# Substitutions in a minibinder against a Corynebacterium SMI1/KNR4 family protein

The binder covered a surface of a Corynebacterium SMI1/KNR4 family protein formed by helices, strands and loops, where aromatic side chains and prolines lay among acidic residues. The starting design was a 69-residue minibinder with three helices. All structures, and all gains, losses and neutral effects, were estimated by computation rather than measured.

Target sequence: MLTPENFDRNEGVILTPYEFSDEQIAQATEGLPEWLPSEYKQFFKNFGDFKAPGFTLYSPLYSPQEMYFIRTGYRRFQEIFPPLTSDPENWIPIGHYDGFSYAAYHLMDSGQVEIGSYDFESDAYFNGPFSTLEDWINSYAK

Starting binder sequence: MSREEAKRELKKAVRRIKRLAEKYGLTLEERRKLAEEKIFNRARNVRELIKILSNMTEEEFEELVKEVR

Here is the predicted structure of the unmutated complex.
């Protein structure tokens, strides 16, 4: 369960309630791979943003022209950053720390999907991996 | 430029900028602002990004740090 109050003691960590319509979520996620976990769209039915130090979540809050709009951030990753990974089709970034580090879903050879904070320069997680978006968000509560 | 060559050059350029960010003690938020406002908004493709990162002098980097602090 995601509870905004769980982050009250974590400076700079904020989970913001908001309810996007199904149409807003569908527009924002248009063109993302079909393997995108359903939990991601479900998140935006209850929350508009998750902030952490140095991290910006992609969201339907932004206009489609902004780099933090979900499908726009995904396209920029695919167009500018695919050389950072050997299998760019198996990654869906959901937010940006800097130009080299992302929170992202990763589709594994097994068909399972993991999520975490990943540095594409060093090819390593610096937070995670986790099985769910909820687990990744709750990792910031500590 | 081949995909493998672009990967190699981009990682090299990124590693250099990370070392500069460490040298100047940038916080996570300062690194995000620098990347967003001064680097990635200027690039339309990987070739442009490599050029920007590779051609940035340490003096230019220091000036950008002042702008995001």
């Amino acid at each position: 369960m995601l509870t905004p109050e769980n982050f009250d003691r974590n400076e700079g960590v904020i989970l913001t309630p908001y309810e996007f319509s199904d149409e807003q979520i569908a527009q924002a996620t248009e063109g993302l791979p079909e393997w995108l976990p359903s939990e991601y769209k479900q998140f935006f039915k209850n929350f508009g943003d998750f902030k952490a130090p140095g991290f910006t979540l992609y969201s339907p809050l932004y206009s489609p022209q902004e780099m933090y709009f979900i499908r726009t951030g995904y396209r920029r990753f695919q167009e500018i950053f695919p050389p950072l990974t050997s299998d760019p089709e198996n990654w869906i970034p959901i937010g940006h720390y800097d130009g080299f580090s992302y929170a992202a879903y990763h589709l594994m050879d097994s068909g399972q999907v993991e999520i975490g904070s990943y540095d594409f320069e060093s090819d390593a997680y610096f937070n995670g991996p986790f099985s769910t978006l909820e687990d990744w968000i709750n990792s910031y509560a500590k | 430029m081949s995909r493998e060559e672009a990967k190699r050059e981009l990682k090299k350029a990124v590693r250099r900028i990370k070392r500069l960010a460490e040298k100047y003690g940038l916080t996570l938020e300062e690194r995000r602002k620098l990347a967003e406002e001064k680097i990635f908004n200027r690039a339309r493709n990987v070739r442009e990004l490599i050029k920007i990162l590779s051609n940035m002098t340490e003096e230019e980097f220091e000036e950008l740090v002042k702008e995001v602090r």

Each round made substitutions in the running best binder, initially the starting design, and was compared with it.

## Round 1: Glu29→Lys

Binder Glu29, in helix 2, hydrogen-bonded to the backbone of target Gly54. The predicted effect of Glu29→Lys was strongly negative, and the variant could not be placed reliably on the target. A carboxylate can accept a hydrogen bond from a backbone amide whereas lysine cannot, which may explain the loss.

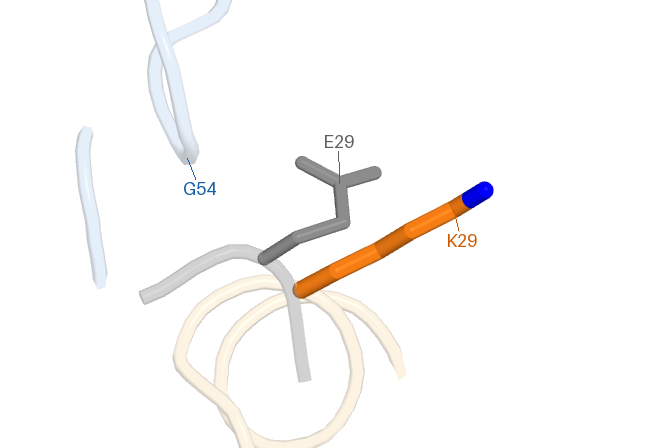
Glu29→Lys near target Gly54, with the old side chain gray, the new one orange and target residues blue. Here and below, any dashes link polar atoms that lie close in one sampled model; the description keeps to bonds found in a majority of the models.

## Round 2: Lys7→Met, Val14→Leu, Phe40→Ser

In helix 1, Lys7 rested against target Pro83, and Val14 against target Phe100 and Glu121. Phe40, in helix 2, contacted target Phe81, His96, Gly99 and Phe100, while its backbone hydrogen-bonded to Arg76. The variant came out far behind in the prediction, with no dependable binding mode. Removing a ring from such aromatic surroundings was a plausible cause, though not an isolated one.

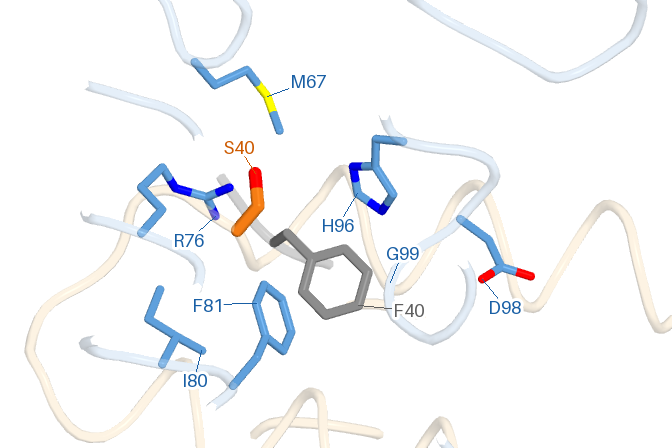
Phe40→Ser, overlaid on the earlier design's pose, with target Arg76, Phe81, His96 and Gly99.

## Round 3: Val14→Leu, Lys18→Trp, Leu28→Tyr

Val14 lay against target Phe100 and Glu121, and Lys18, a turn further along helix 1, formed salt bridges with target Asp119 and Glu121. Leu28, in helix 2, grazed target Pro53 and Gly54. The predicted effect was large and negative, leaving the binder's position uncertain. Tryptophan cannot form salt bridges, but the other substitutions may also have contributed.

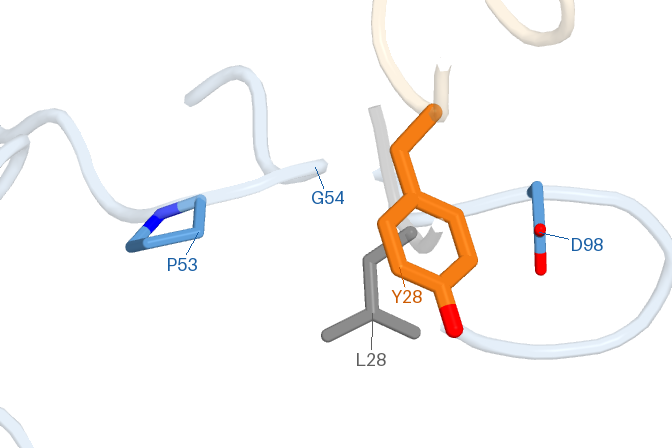
Leu28→Tyr with target Pro53, Gly54 and Asp98.

## Round 4: Leu28→Pro, Arg31→Lys, Val46→Thr

Leu28 and Arg31, in helix 2, lightly touched the target, the former at Pro53 and Gly54 and the latter at Asp98. Val46, in helix 3, sat against target Pro83. This combination fell far behind in the prediction and yielded no reliable complex. Proline might have distorted helix 2, or threonine might have suited a nonpolar contact poorly.

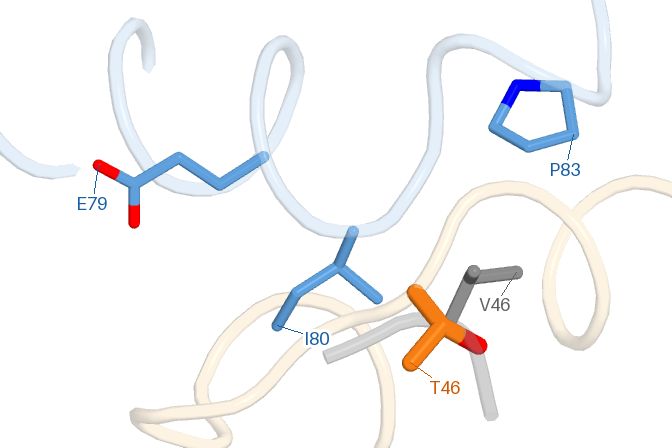
Val46→Thr, overlaid on the earlier design's pose, with target Glu79, Ile80 and Pro83.

## Round 5: Arg32→Lys

Arg32, in helix 2, lay against target Gly54, Phe55 and Tyr97 and hydrogen-bonded to Tyr68. Although lysine kept the charge, the predicted effect was strongly negative, and no trustworthy placement emerged. Lysine is shorter and offers fewer hydrogen-bond donors, which may have mattered in this particular binder, but the contacts did not establish a cause.

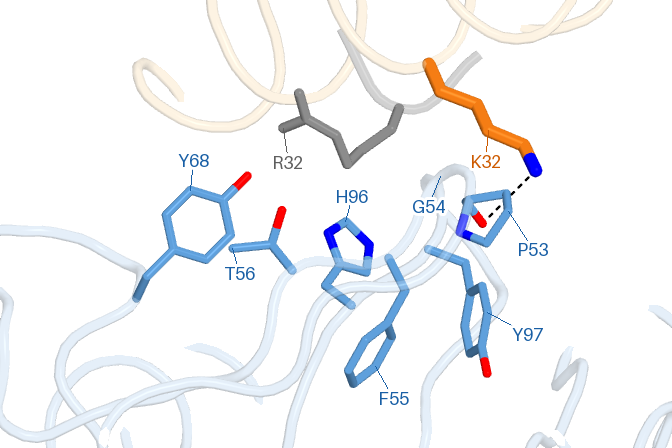
Arg32→Lys with target Gly54, Phe55, Thr56, Tyr68 and Tyr97.

## Round 6: Val14→Ile, Phe40→Arg, Val46→Pro

All of these binder residues made nonpolar contacts with the target: Val14 with Phe100 and Glu121, Phe40 with Phe81, His96, Gly99 and Phe100, and Val46 with Pro83. The variant came out far behind in the prediction, without a settled binding mode. A charge among the aromatic rings and a proline in helix 3 were both possible liabilities.

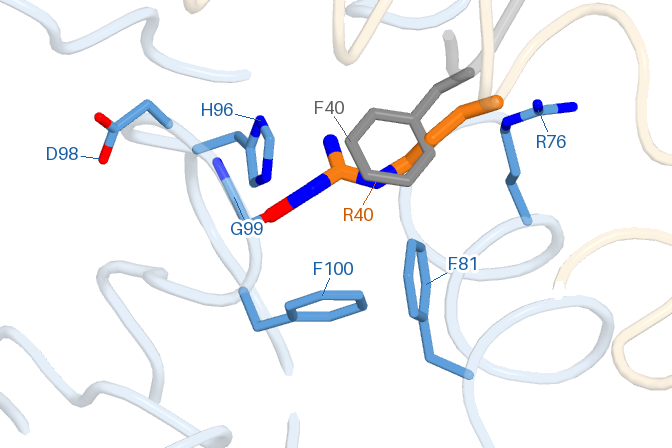
Phe40→Arg with target Arg76, Phe81, His96, Gly99 and Phe100.

## Round 7: Arg31→Tyr, Ala43→Asp, Asn45→Asp

Arg31 brushed target Asp98, while Ala43 and Asn45, in the loop between helices 2 and 3, brushed target Ile80. The predicted effect was again large and negative, and the complex was poorly defined. Such faint contacts explained little, although making the binder more negative may have been unfavorable against an acidic surface.

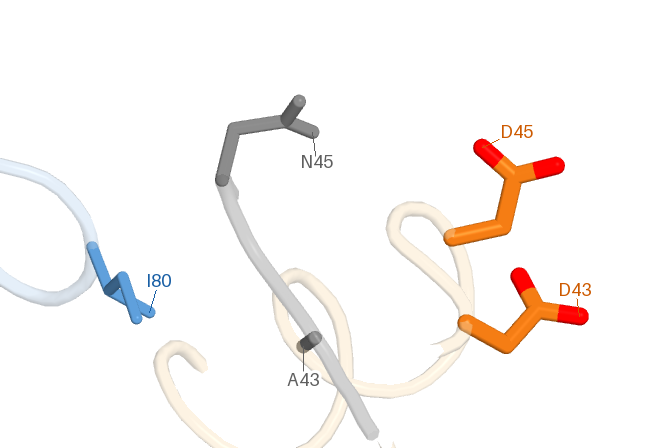
Ala43→Asp and Asn45→Asp, overlaid on the earlier design's pose, with target Ile80.

## Round 8: Lys7→Gly, Ala35→Ser

Lys7 rested against target Pro83, and Ala35, in helix 2, against target Asp98. The pair came out ahead in the prediction, and the variant became the running best.

Gly7 only skimmed target Pro83 and Leu84. Ser35 kept the Asp98 contact and added hydrogen bonds to the backbone of target Asp98 and Gly99. A small hydroxyl group plausibly suited this close approach to a loop, although neither substitution was tested alone.

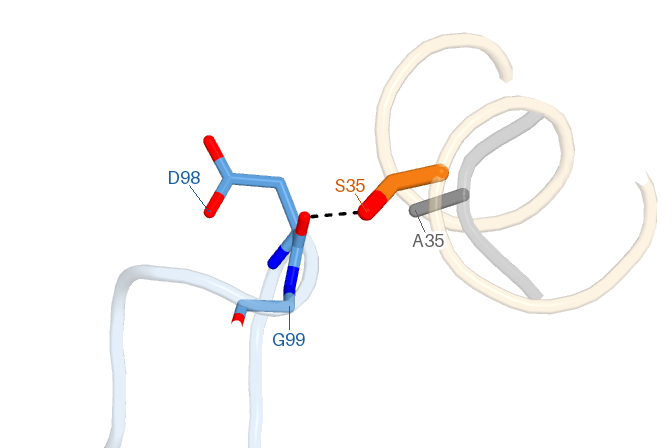
Ala35→Ser with target Asp98 and Gly99.

## Round 9: Gly7→Arg, Phe40→Arg, Leu49→Tyr

In the new running best, Gly7 skimmed target Pro83 and Leu84, Phe40 lay against target Gly99 and Phe100, and Leu49, in helix 3, grazed target Ile80 and Phe100. The predicted effect was strongly negative, with no credible placement. Losing Phe40 was again a candidate cause, as was crowding at positions 7 and 49.

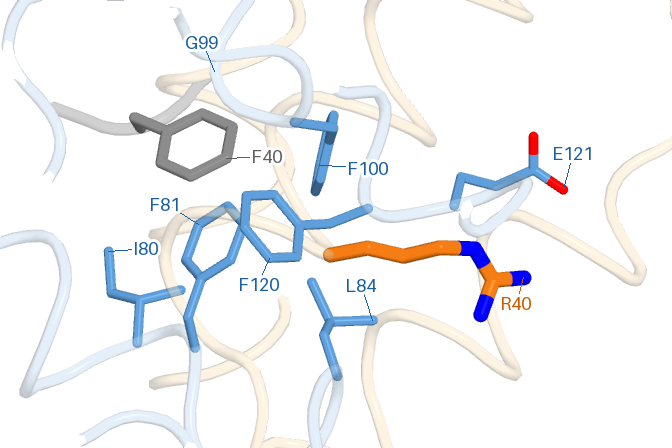
Phe40→Arg, overlaid on the earlier design's pose, with target Ile80, Phe81, Gly99 and Phe100.

## Round 10: Phe40→Leu

Binder Phe40, which contacted target Gly99 and Phe100, was now replaced on its own. The leucine variant came out far behind in the prediction and could not be positioned reliably. Hydrophobicity alone therefore seemed insufficient. The site probably needed the size and flat face of the ring, consistent with the earlier serine and arginine variants.

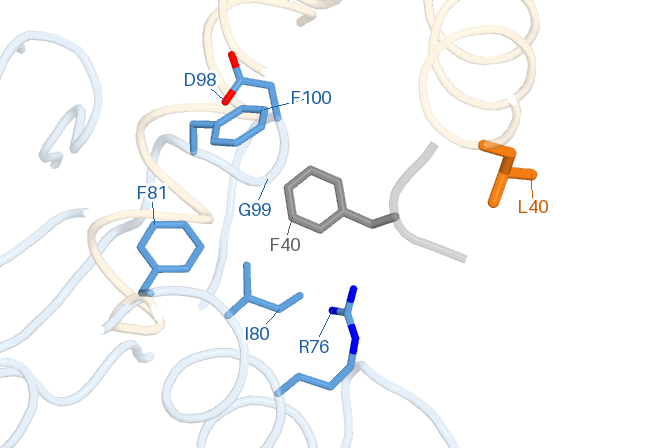
Phe40→Leu, overlaid on the earlier design's pose, with target Phe81, Gly99 and Phe100.

## Round 11: Asn45→Asp

Loop residue Asn45 had no persistent contact with the target in the running best. The predicted effect of Asn45→Asp was about neutral, and the substitution was not kept. Asp45 likewise stayed clear of the target, while binder Ser35 lost its hydrogen bond to the target Asp98 backbone. This tolerance suggested that the loss in round 7 arose elsewhere, although the parent design differed.

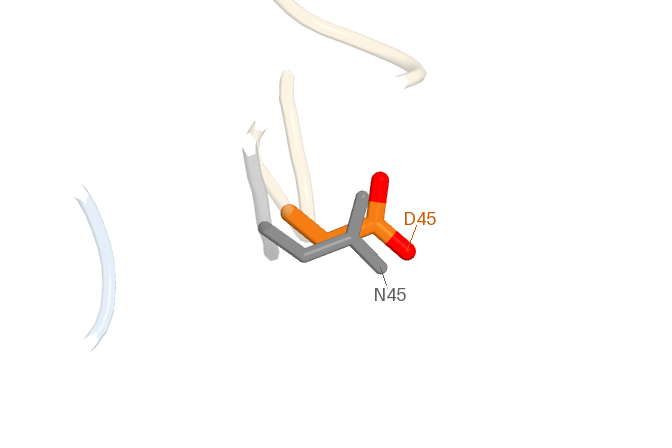
Asn45→Asp, with no target residue near enough to be drawn.

## Round 12: Lys11→Ala, Glu29→Thr, Phe40→Leu

Lys11, in helix 1, lay along target Leu84 and Glu121 and formed a salt bridge with Asp123. Glu29 just reached target Gly54, and Phe40 met target Gly99 and Phe100. A large negative effect was predicted, with no well-defined complex. Since Phe40→Leu alone had done as much, the cost of the other substitutions remained unknown.

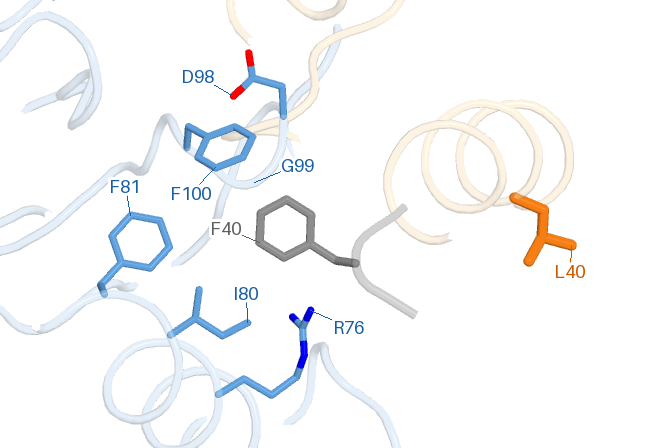
Phe40→Leu, overlaid on the earlier design's pose, with target Arg76, Phe81, Gly99 and Phe100.

## Round 13: Lys18→Asp, Arg32→Lys, Arg44→Glu

Lys18 formed salt bridges with target Asp119 and Glu121. Arg32 contacted target Gly54 and Tyr97 and hydrogen-bonded to Tyr68, while loop residue Arg44 had no lasting partner on the target. The variant came out far behind in the prediction, its placement unresolved. Asp18 would probably repel the acids that lysine had attracted, and Glu44 added further negative charge.

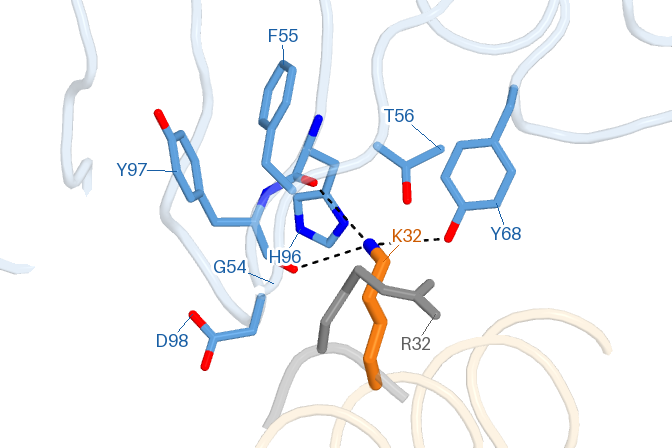
Arg32→Lys with target Gly54, Tyr68, Tyr97 and Asp98.

## Round 14: Gly7→Trp, Leu10→Trp, Asn41→Tyr

Gly7 skimmed target Pro83 and Leu84, Leu10 in the same helix rested against target Leu84, and Asn41, in helix 2, grazed target Met67. The predicted effect of these aromatic replacements was strongly negative, and no reliable arrangement was found. Tryptophans on successive turns may have been too bulky for helix 1 to sit against the target.

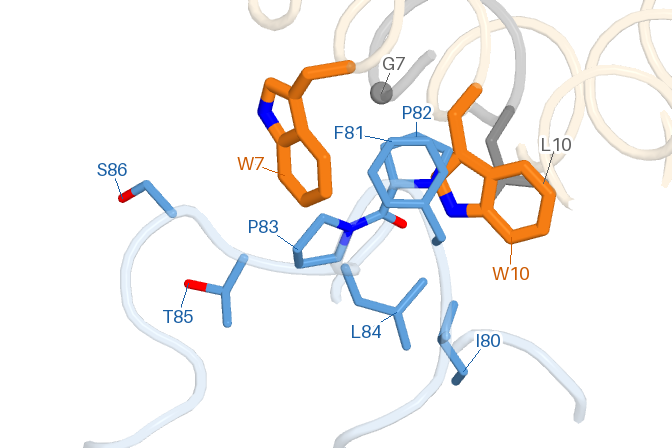
Leu10→Trp and Gly7→Trp with target Phe81, Pro82, Pro83 and Leu84.

## Round 15: Arg32→Lys

Arg32, which contacted target Gly54 and Tyr97 and hydrogen-bonded to Tyr68, was replaced alone in the binder carrying Gly7 and Ser35. The predicted effect was positive, and this variant became the running best.

Lys32 kept those interactions, added contacts with target Phe55 and Thr56, and hydrogen-bonded to Thr56. Binder Glu29 also settled against target Gly54. The same substitution had come out far behind in round 5, so its value apparently depended on context. Ser35, a turn away, or Gly7 may have seated the binder in a way that suited the shorter side chain.

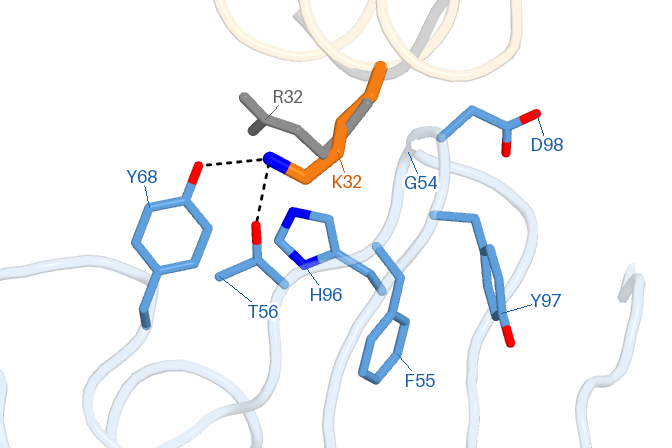
Arg32→Lys with target Gly54, Phe55, Thr56, Tyr68 and Tyr97.

## Round 16: Lys18→Tyr, Asn45→Ser, Leu53→Val

Lys18 paired with target Asp119 and Glu121, Asn45 made no stable target contact, and Leu53, in helix 3, lay against target Phe100. The variant came out far behind in the prediction.

Tyr18 instead contacted target Asp98 and Gly99, hydrogen-bonding to the Gly99 backbone. Ser45 grazed target Glu79 and Ile80, and Val53 lost contact. Elsewhere, binder Arg31 gained a salt bridge with target Asp98, but binder Lys11 lost its bridge to target Asp123, and binder Val14 left target Glu121. The new contacts apparently could not compensate for helix 1 disengaging from the acidic patch.

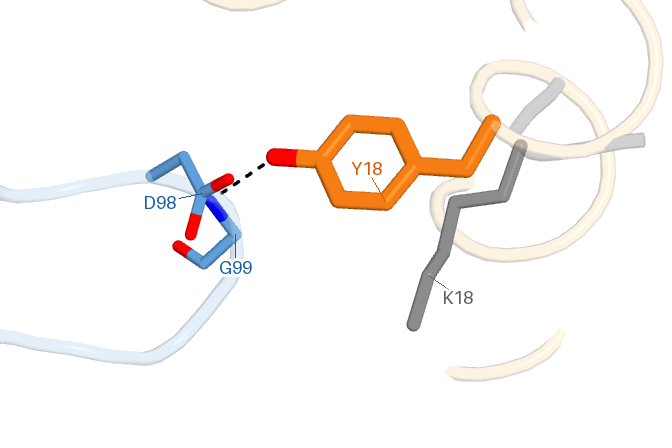
Lys18→Tyr with target Asp98 and Gly99, the old binder overlaid on the new pose.

## Round 17: Arg3→Lys, Val14→Met, Glu29→Asp

Arg3, in helix 1, hydrogen-bonded to the backbone of target Pro82 and Thr85. Val14 contacted target Phe100 and Glu121, and Glu29 lay against target Gly54, hydrogen-bonding to its backbone. The combination came out ahead in the prediction and became the running best.

Lys3 kept the bond to target Pro82 and rested against Pro82 and Pro83, while Asp29 kept the bond to target Gly54. Met14 added contacts with target Phe81 and Leu84. Binder Ile17 and Lys18 now met target Phe100, and the binder Ala43 backbone hydrogen-bonded to target Arg76. Long, unbranched methionine may have filled the nonpolar patch better, but its contribution was not isolated.

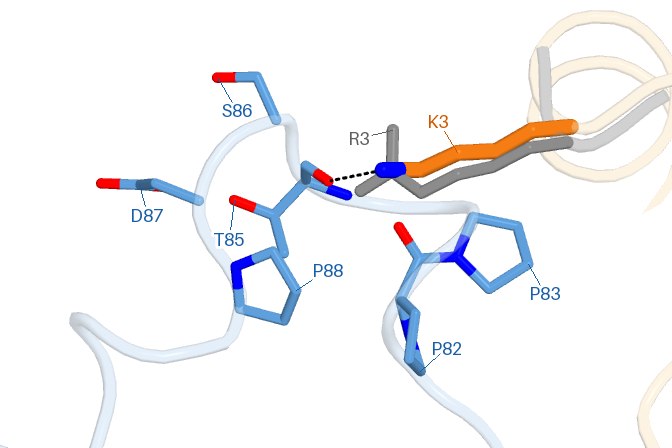
Arg3→Lys with target Pro82, Pro83 and Thr85.

## The final design and what the predictions favor

The best design overall came from round 17 and carried Arg3→Lys, Lys7→Gly, Val14→Met, Glu29→Asp, Arg32→Lys and Ala35→Ser. It came out far ahead of the start in the prediction, with a confidently modelled interface.

Final binder sequence: MSKEEAGRELKKAMRRIKRLAEKYGLTLDERKKLSEEKIFNRARNVRELIKILSNMTEEEFEELVKEVR

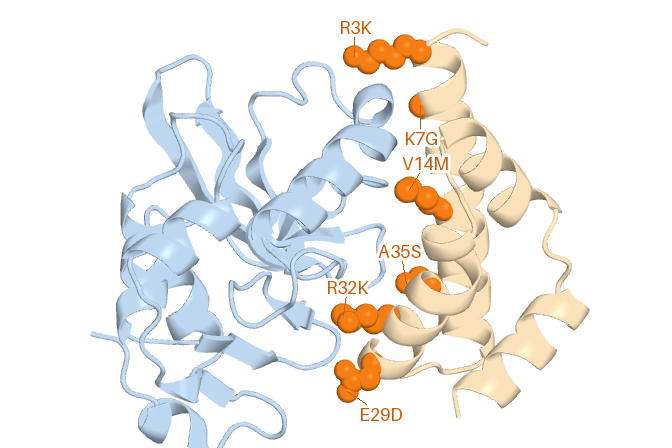
The final complex, with the target pale blue, the binder pale orange and side chains differing from the start as orange spheres.

The predictions favored nonpolar coverage of target Phe81, Pro83, Leu84 and Phe100, supplied by binder Leu10, Met14, Ile17, Phe40, Val46 and Leu53. The evidence was clearest for Phe40, where even leucine fell far behind. Beside this patch, positive side chains at binder positions 11, 15 and 18 matched target Asp119, Glu121 and Asp123.

Along helix 2, the predictions favored an acid at position 29 for the target Gly54 backbone, a small hydroxyl at 35 for the target Asp98 backbone, and lysine at 32 for target Thr56 and Tyr68, this last only with Gly7 and Ser35 present. Glu36 hydrogen-bonded to target Tyr68 and His96 but was never varied.

The predictions argued most directly against replacing Phe40 or placing lysine at position 29. On weaker evidence from combined substitutions, they also disfavored removing the charge of Lys18, putting proline in the helices, and adding bulk at positions 7 and 10.